# Reading an Interface: Binder Designs Against a MutT-like Protein

Target, MutT-like protein from Symbiobacterium: MEMAGVFRRERGCARMGRAYAGYPMPSCHALIRDGDRVLLVQRATPPLQGYWGLPGGRVELGETVEQALLREVREETGLQVDIERYLGYIDAIDRDEAGRVRYHYVVHYFTARPAGGSLRAADDAADARWVALSEVGGLPLTDAVQLCLNWDRQEAPPRAGAD
Starting binder, a 74-residue minibinder: RIEITIRRPSVEVDEDVRRLVKRLARRVLRRFGLSGVTVEVTRVSKNTLRVTFSGSGSPADIADAMEFLALILD

Modelled complex:
């Protein structure tokens, strides 16, 4: 009984939450295009269940950002991709009243193109799907999808026939 | 205090990006119903926007806001 109390406290400390982590929490996501389609992944669980986001996830210790991106895309979608361009990044930082960093997320965004593998959807509600650009506006999208679509459009060459 | 910095290393941020970012900031504000919170969106360089949420908020409200930010940036 006495031993359980002591070890509980140590275990709780080892699982310290996102606050005051002492290091930034990097992640990476890709806007993957094949012609006029983009690859989106659907959230299976709350919060934002049913929303479509970009493939990607956390950078694990020992990975470069690009290694993490390729790993996450393969895990979530079954695809191999070639990274095309770096779109940009976001820092989200919160400081307490003493000026100490309480939260710090760093999110990197890339474009990529399919290079192999076969698209796999999970067997249940979680899904991965090529979505035509003309149809994305009808889906519940994360803000990352909207932002990256905007950024990618701005980098596209001017289209013929535009006045 | 929550501060979001958005950087485009190779491309200037334009008004379309600024409007989109402003909409994202309003989503965060509306979700938390924070009447005492100020939002500023500033172009701090040709390639960088900054969004600052200033005002009072409990540690729990800030944790919720940061978790929501993490989800919508997926």
């Amino acid at each position: 009984m006495e031993m359980a109390g002591v070890f509980r406290r140590e275990r709780g400390c080892a699982r310290m939450g996102r606050a005051y982590a002492g290091y930034p929490m990097p992640s990476c996501h890709a806007l993957i295009r094949d012609g006029d389609r983009v690859l989106l992944v659907q959230r299976a669980t709350p919060p934002l269940q049913g929303y479509w986001g970009l493939p990607g996830g956390r950078v694990e210790l020992g990975e470069t950002v690009e290694q993490a991106l390729l790993r996450e895309v393969r895990e979530e979608t079954g695809l191999q991709v070639d990274i095309e361009r770096y779109l940009g990044y976001i820092d989200a930082i919160d400081r307490d009243e003493a000026g100490r960093v309480r939260y710090h997320y760093v999110v990197h965004y890339f474009t990529a193109r399919p290079a192999g593998g076969s698209l796999r959807a999970a067997d249940d509600a979680a899904d991965a799907r090529w979505v035509a650009l003309s149809e994305v506006g009808g889906l519940p999208l994360t803000d990352a999808v909207q932002l990256c679509l905007n950024w990618d459009r701005q980098e596209a060459p001017p289209r013929a026939g535009a006045d | 205090r929550i501060e979001i910095t958005i950087r485009r290393p190779s491309v200037e941020v334009d008004e379309d990006v600024r409007r989109l970012v402003k909409r994202l900031a309003r989503r965060v504000l509306r979700r938390f119903g924070l009447s005492g919170v100020t939002v500023e969106v500033t172009r701090v360089s040709k390639n960088t926007l900054r969004v600052t949420f200033s005002g009072s908020g409990s540690p729990a409200d800030i944790a919720d806001a940061m978790e929501f930010l993490a989800l919508i940036l997926d």

The binder's strand 1 (Arg1 to Arg8) runs along the target strand from Tyr89 to Arg95, pairing backbone to backbone with Tyr89, Asp91, Ile93 and Arg95. Binder helix 1 faces the target helix containing Asp143, Gln146, Leu147 and Asn150. Binder helix 2 covers a patch that includes Pro47, Asp94, Arg102, Tyr103 and Tyr105. Arg8 adds a charged contact with the target's Glu155.

Every structure here is modelled, and every verdict on binding is a prediction drawn from a computed score of the interface, not a measurement. Each design changes the best one so far, called the working design, and replaces it only if computed binding goes up. Try to answer each question before reading on.

## Design 1

Q: The starting design carries Ile2→Met + Arg7→Leu + Glu67→Gly. The first two mutations are in strand 1, the third in helix 2. What happens to computed binding?

A: It goes down sharply, and the model no longer settles on a trustworthy placement. In the working design, Ile2 rests on the target's Asp94, Arg7 pairs with and lies against Tyr89, and Glu67 only grazes Tyr105. Replacing charged Arg7 with a greasy leucine may cost something at Tyr89, but the three mutations came together and none can be singled out.

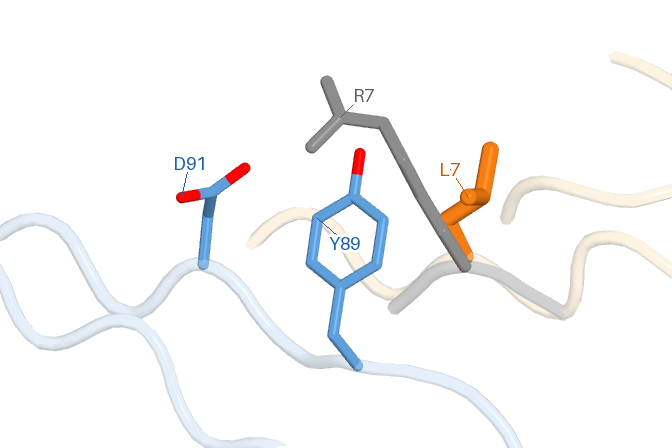
Close-up of Arg7→Leu with the target's Tyr89 and Asp91; the old side chain is gray, the new one orange and the target's residues blue. Here and below, any dashes link polar atoms that lie close in one sampled model; the discussion ignores those that don't recur across predictions.

## Design 2

Q: Leu24 sits in helix 1. How does the single mutation Leu24→Val fare?

A: It is expected to hurt badly, again with no reliable placement. Leu24 rests against the target's Asp143. Valine is smaller, so it may cover that spot less well, though without a dependable model this is only an inference.

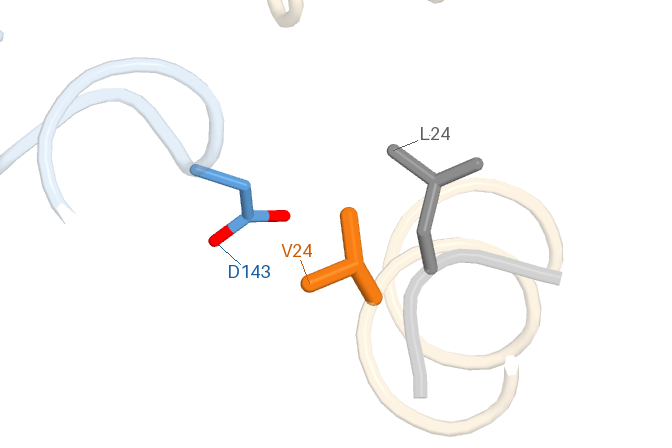
Close-up of Leu24→Val with the target's Asp143.

## Design 3

Q: What do Arg1→Glu + Ile2→Lys + Glu67→Asp do, two at the start of strand 1 and one in helix 2?

A: Computed binding drops a long way, and the placement is lost once more. Before the change, Arg1 uses its backbone to bond with the target's Asp94 and Arg95, Ile2 rests on Asp94, and Glu67 barely meets Tyr105. The likeliest cost is putting a charged lysine where nonpolar Ile2 sat, but the design does not separate the three.

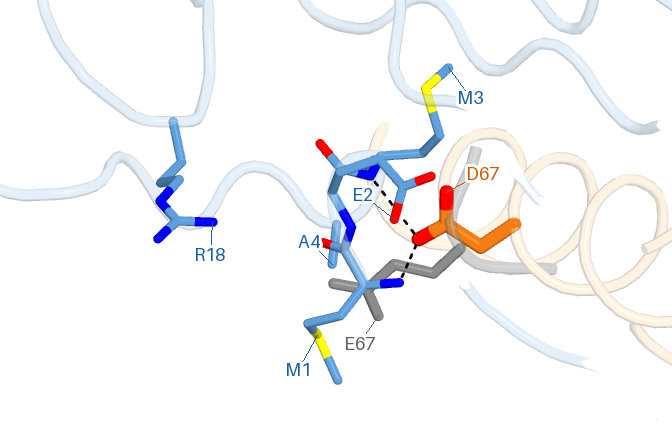
Close-up of Glu67→Asp with the target's Met1, Glu2, Met3, Ala4 and Arg18.

## Design 4

Q: Pro9 lies in the loop just after strand 1. Is Pro9→Ile expected to help or hurt?

A: To hurt, and by a large margin, with no confident model of the complex. Pro9 touches the target's Tyr86. Isoleucine is nonpolar too, so polarity does not account for the drop, and with no reliable new contacts the cause stays open.

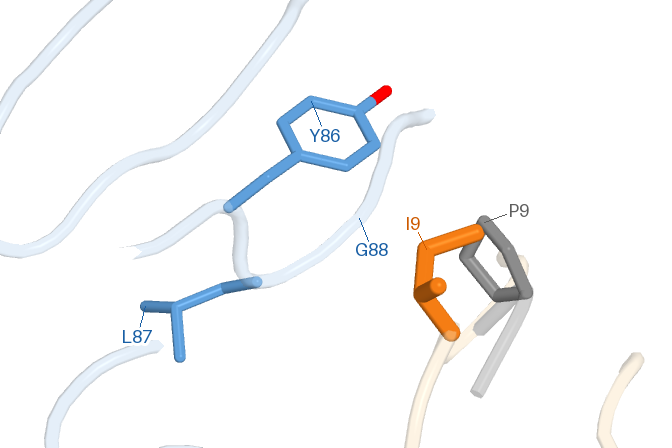
Close-up of Pro9→Ile with the target's Tyr86, Leu87 and Gly88.

## Design 5

Q: Asp74 is the binder's last residue. What does Asp74→Gln do?

A: Computed binding goes up clearly, so Gln74 is carried forward in the working design. Its own contacts look unchanged: both side chains lie against the target's His29, and the binder's backbone here still bonds to Thr142. Leu71 also gains contact with Leu48. Glutamine is neutral, so the gain may come from removing a negative charge near the target's acidic Asp143.

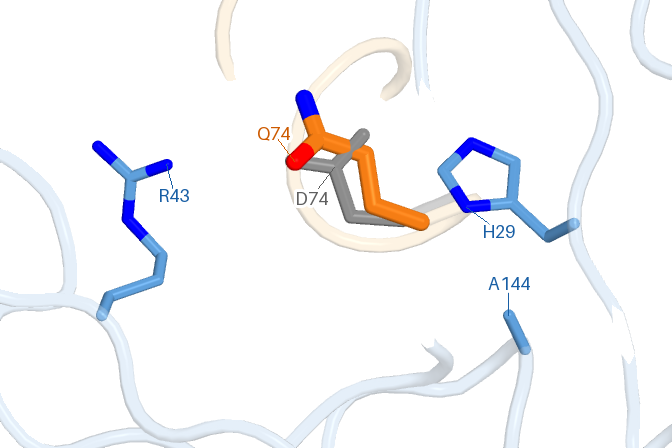
Close-up of Asp74→Gln with the target's His29, Arg43 and Ala144.

## Design 6

Q: Ile72, near the end of helix 2, becomes serine. How does Ile72→Ser fare?

A: It is predicted to bind far worse. The backbone pairing with the target's Asp143 and Ala144 survives, and serine even adds hydrogen bonds to Asp143 and a contact with Leu48. Elsewhere, Arg31 gains a hydrogen bond to Tyr51, but Arg1 loses its backbone bond to Asp94, Ile62 leaves Asp94 and Met66 leaves Ala92. Serine is small and polar, and its new bonds probably do not repay the lost greasy surface.

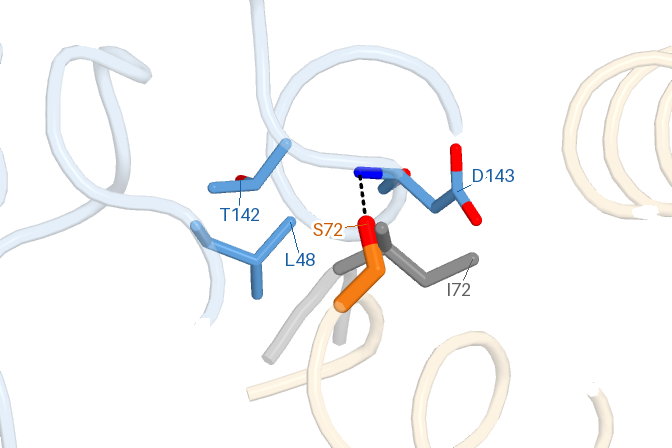
Close-up of Ile72→Ser with the target's Leu48, Thr142 and Asp143.

## Design 7

Q: What follows from Arg1→Met + Leu24→Phe + Phe68→Asn, one mutation each in strand 1, helix 1 and helix 2?

A: Computed binding goes down. Met1 keeps its pairing with the target's Arg95 but loses the backbone bond to Asp94. Phe24 still rests on Asp143. Asn68 moves from Leu48 to Pro47, while Leu71 also leaves Leu48 and Ile62 leaves Asp94. Polar asparagine is a plausible weak point beside Leu48, but this design cannot isolate it.

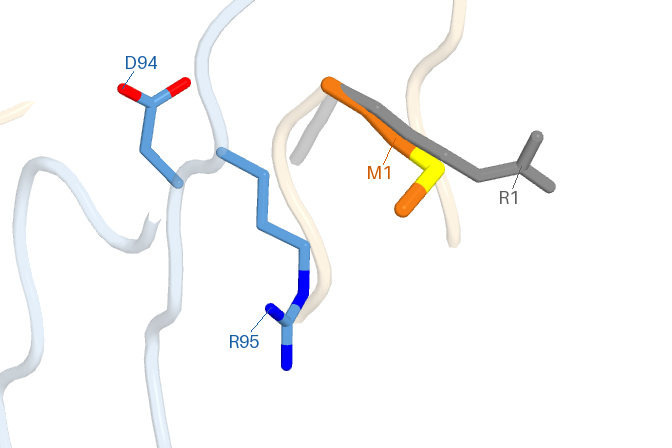
Close-up of Arg1→Met with the target's Asp94 and Arg95.

## Design 8

Q: Now Leu24→Phe is made alone. Which way does computed binding go?

A: Down, by a clear step. Phenylalanine keeps the contact with the target's Asp143, so the loss appears elsewhere: Arg1 drops its backbone bond to Asp94, Leu20 leaves Leu147, and Ile62 trades Asp94 for Tyr103. The larger ring may be disturbing its neighbors.

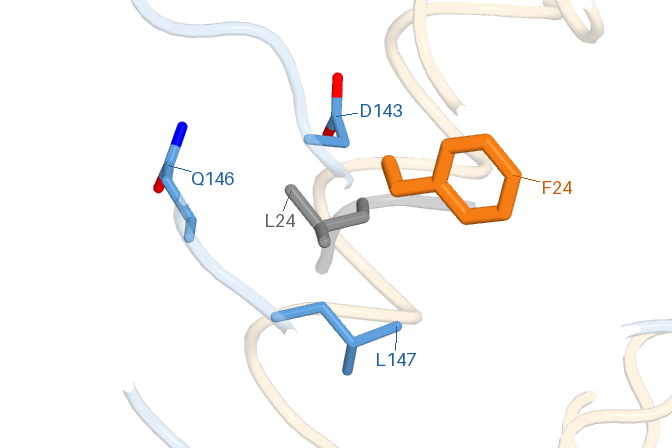
Close-up of Leu24→Phe with the target's Asp143, Gln146 and Leu147.

## Design 9

Q: Ile2→Val + Arg8→Ser + Glu12→Arg changes two strand 1 positions and one loop position. Is it expected to help?

A: No, it is expected to hurt. Val2 still touches the target's Asp94. Ser8 keeps a side-chain bond to the backbone of Leu87 and contact with Trp151, but gives up Arg8's hydrogen bond to Gln154 and salt bridge with Glu155. Position 12 loses its backbone bond to Gln154. New contacts, such as Arg23 bonding to Gln146, do not make up the difference. Losing the positive charge opposite Glu155 is a likely contributor, though not an isolated one.

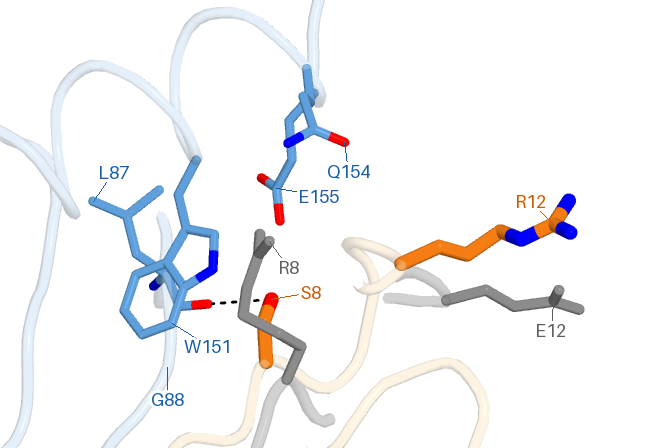
Close-up of Arg8→Ser and Glu12→Arg with the target's Leu87, Gly88, Trp151, Gln154 and Glu155.

## Design 10

Q: Position 24 is tried with another aromatic residue. What does Leu24→Tyr do?

A: It sends computed binding down sharply. Tyrosine touches more of the target than leucine did, reaching Gln146 and Leu147 as well as Asp143. Yet Arg1 loses its backbone bond to Asp94, Leu20 leaves Leu147 and Ile62 leaves Asp94. More contact at one position is not a better interface overall, and these contacts do not explain why the drop is so large.

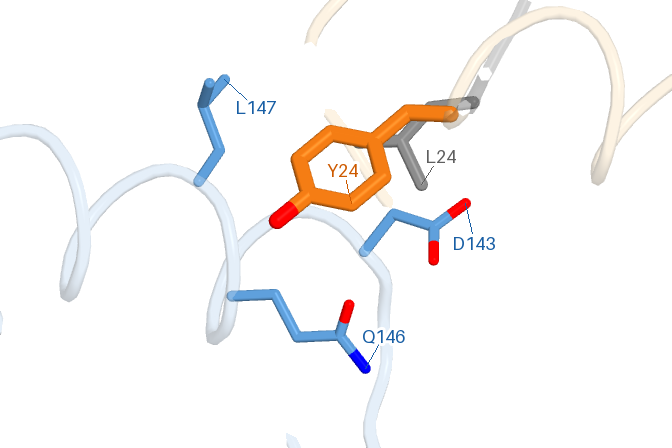
Close-up of Leu24→Tyr with the target's Asp143, Gln146 and Leu147.

## Design 11

Q: How do Ile6→Leu + Val11→Ala + Leu24→Gly, in strand 1, a loop and helix 1, fare together?

A: Very poorly: a large fall is predicted. Leu6 holds on to the target's Ile90 and Trp151 and adds Leu147. Ala11, however, merely grazes Glu155 where Val11 met both Gln154 and Glu155, and Gly24 hardly reaches Asp143. Two side chains have shrunk, which probably leaves the surface less well covered, though their shares cannot be divided.

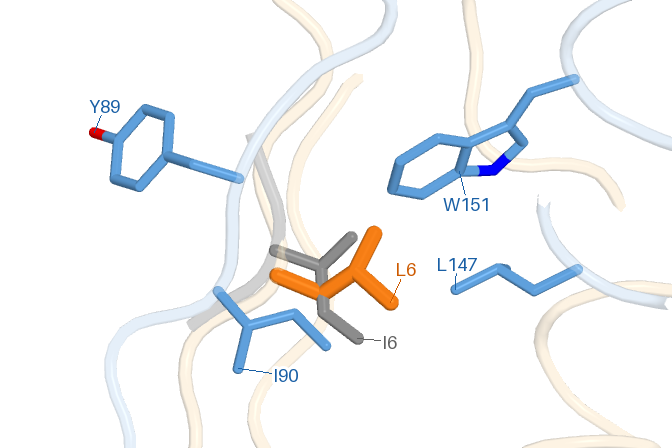
Close-up of Ile6→Leu with the target's Tyr89, Ile90, Leu147 and Trp151.

## Design 12

Q: Leu73→Ile, in helix 2, swaps one greasy residue for another of the same size. Does it matter?

A: It does, and computed binding goes down. The side chain's contact moves from the target's Ile90 to Val107, while the backbone bond to Tyr109 stays. Ile62 also leaves Asp94. Since size and polarity barely change, the shape of the side chain may be what counts.

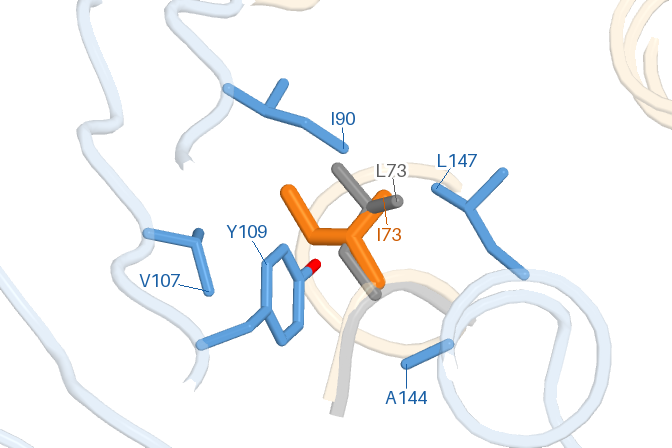
Close-up of Leu73→Ile with the target's Ile90, Val107, Tyr109, Ala144 and Leu147.

## Design 13

Q: Met66, in the middle of helix 2's contact face, becomes aromatic. What does Met66→Phe do?

A: It is expected to hurt. Phenylalanine keeps every contact methionine had, with the target's Ala92, Asp94, Tyr103 and Tyr105, and adds Ile93. The losses lie around it: Arg1's backbone bond to Asp94, Ile62 on Asp94 and Leu71 on Leu48. A bulky ring may be crowding the neighbors.

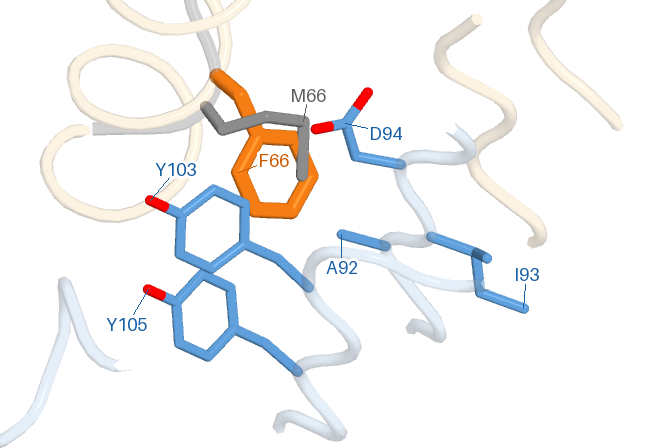
Close-up of Met66→Phe with the target's Ala92, Ile93, Asp94, Tyr103 and Tyr105.

## Design 14

Q: Arg1→Lys keeps a positive charge at the start of strand 1. What changes?

A: Almost nothing: computed binding stays about level, and the working design keeps Arg1. The backbone bonds to the target's Asp94 and Arg95 both remain, and Ile62 gains Tyr103. The preserved charge fits this neutral result.

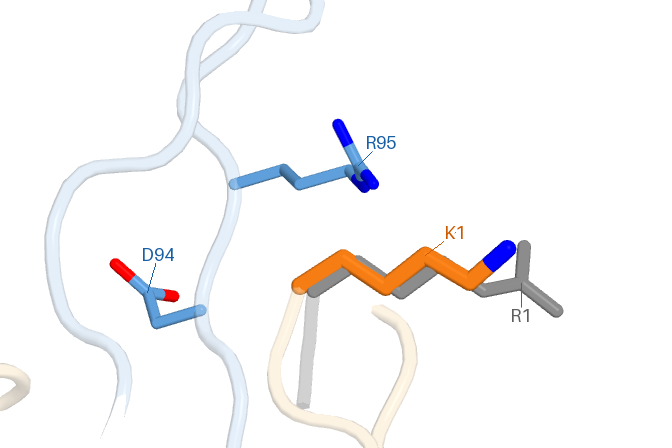
Close-up of Arg1→Lys with the target's Asp94 and Arg95.

## Design 15

Q: What becomes of Arg1→Phe + Glu3→Lys + Arg27→His, two mutations in strand 1 and one in helix 1?

A: Computed binding falls steeply. Phe1 and Lys3 keep their backbone pairing with the target's Arg95 and Ile93, but the bond from position 1 to Asp94 is gone. His27 loses Arg27's light touch on Asp143, and Ile62 leaves Asp94. The altered charges may matter, but the contacts do not say which mutation does the damage.

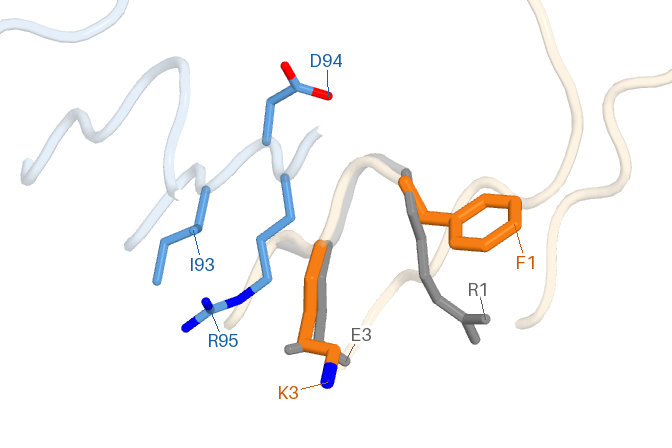
Close-up of Arg1→Phe and Glu3→Lys with the target's Ile93, Asp94 and Arg95.

## Design 16

Q: Arg1→Met + Ser10→Gln + Leu24→Phe joins changes in strand 1, the following loop and helix 1. Up or down?

A: Up, clearly, so Met1, Gln10 and Phe24 join Gln74 in the working design. The contacts give little reason. Met1 keeps its pairing with the target's Arg95 but loses the bond to Asp94, position 10 has no steady contact before or after, and Phe24 stays on Asp143. Ile62 gains Tyr103 while Met66 leaves Asp94. Phe24 alone lowered computed binding earlier, so the benefit belongs to the combination.

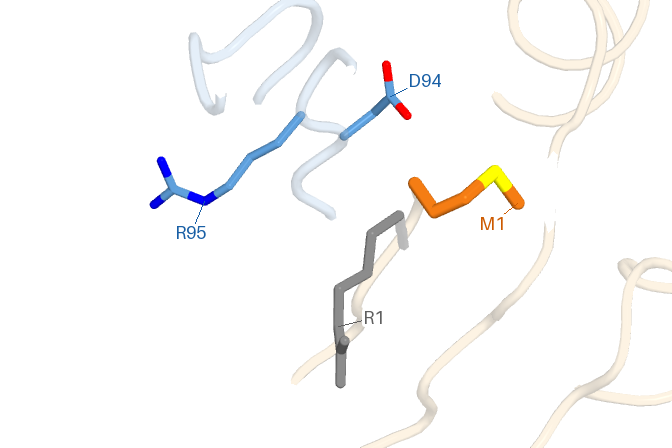
Close-up of Arg1→Met with the target's Asp94 and Arg95.

## Design 17

Q: Ile2→Ala + Arg7→Ala trims strand 1, while Val17→Met enlarges a helix 1 side chain. What is predicted?

A: Much weaker binding, with the binder shifted on the target. Ala2 only brushes Ile93 and Asp94. Ala7 still pairs with and touches Tyr89, and Met17 now lies on Trp151. Ile62 leaves Asp94 and Arg102, and Leu20 leaves Gln146. The lost greasy surface at position 2 may contribute, but the three mutations are not separated.

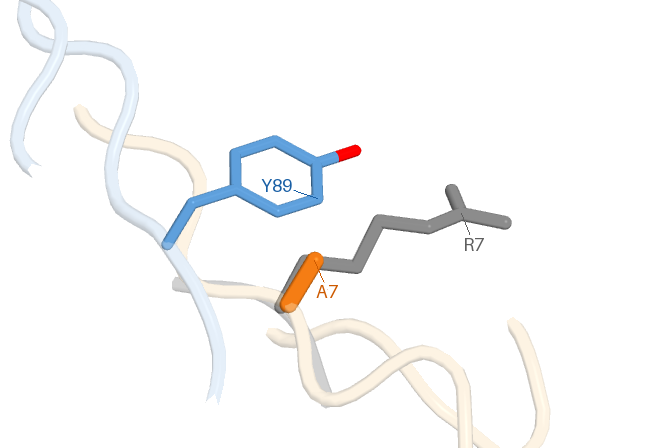
Close-up of Arg7→Ala with the target's Tyr89.

## Design 18

Q: Pro59, in helix 2, has no steady contact with the target. Can Pro59→Glu create a useful one?

A: It creates contacts, but computed binding is about the same, and Pro59 stays. Glu59 forms a salt bridge with the target's Arg102, and its side chain bonds to the backbone of Glu97. It also brings like charge close to Glu97, and Ile62 loses Asp94, Arg102 and Tyr103. Attraction and repulsion may roughly cancel.

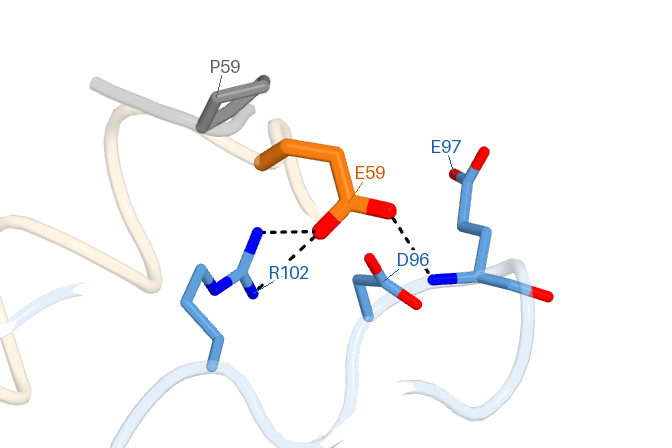
Close-up of Pro59→Glu with the target's Asp96, Glu97 and Arg102.

## Design 19

Q: How do Glu3→Arg + Ile6→Met in strand 1, together with Ile72→Lys in helix 2, fare?

A: They are expected to hurt severely, and the binder shifts. Arg3 still pairs with the target's Ile93, Met6 still meets Ile90 and Trp151, and Lys72 gains a salt bridge with Asp143. Meanwhile Arg8 loses its bond to the backbone of Leu87, and Glu12 its backbone bond to Gln154. A charged residue replacing greasy Ile72 may be part of the cost, but the mutations are not tested apart.

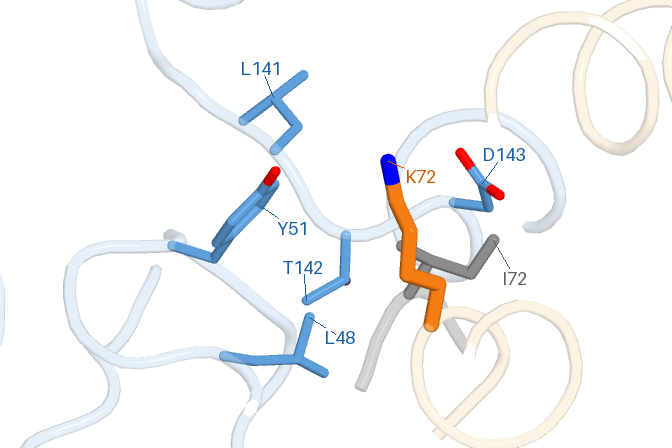
Close-up of Ile72→Lys with the target's Leu48, Tyr51, Leu141, Thr142 and Asp143.

## The best design

The best design overall is the one carrying Arg1→Met, Ser10→Gln, Leu24→Phe and Asp74→Gln. Its computed binding is far better than the starting design's.

Best binder: MIEITIRRPQVEVDEDVRRLVKRFARRVLRRFGLSGVTVEVTRVSKNTLRVTFSGSGSPADIADAMEFLALILQ

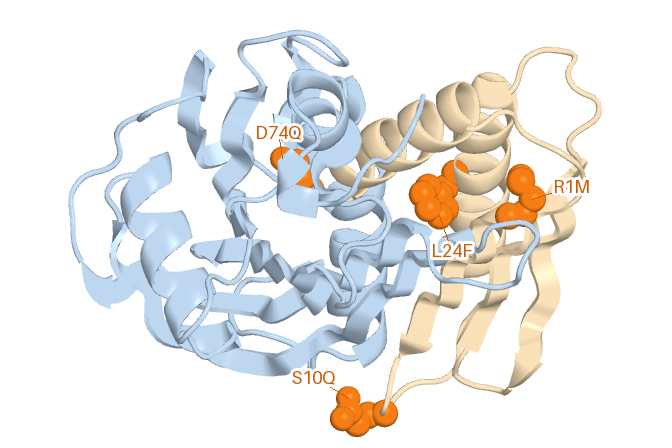
The whole final complex, target pale blue and binder pale orange, with the side chains that differ from the start as orange spheres.

## What this target wants from a binder

The predictions favor a binder whose first strand pairs with the target's Tyr89 to Arg95. That pairing is not enough by itself, since several designs keep it and still fall. Position 2 appears to want a greasy side chain on Asp94, though it was only ever changed in company. At position 8, arginine suits the acidic Glu155, again without an isolated test.

In helix 2, the case for isoleucine at 72, leucine at 73 and methionine at 66 is firmer, because single mutations there lowered computed binding. Serine at 72 and phenylalanine at 66 fell despite gaining contacts. Proline at 9 is likewise favored over isoleucine. At the last position, neutral glutamine beats aspartate.

Position 24 depends on its surroundings. Valine and tyrosine are predicted to hurt badly, and phenylalanine helps only alongside Met1 and Gln10, whose separate effects are unknown. Lysine at position 1 and glutamate at 59 change little.

What to avoid, then, is polar replacement of the greasy residue at 72, extra bulk at 66, and judging a mutation by its new contacts alone. A salt bridge or hydrogen bond gained in one place can come with losses across the rest of the interface.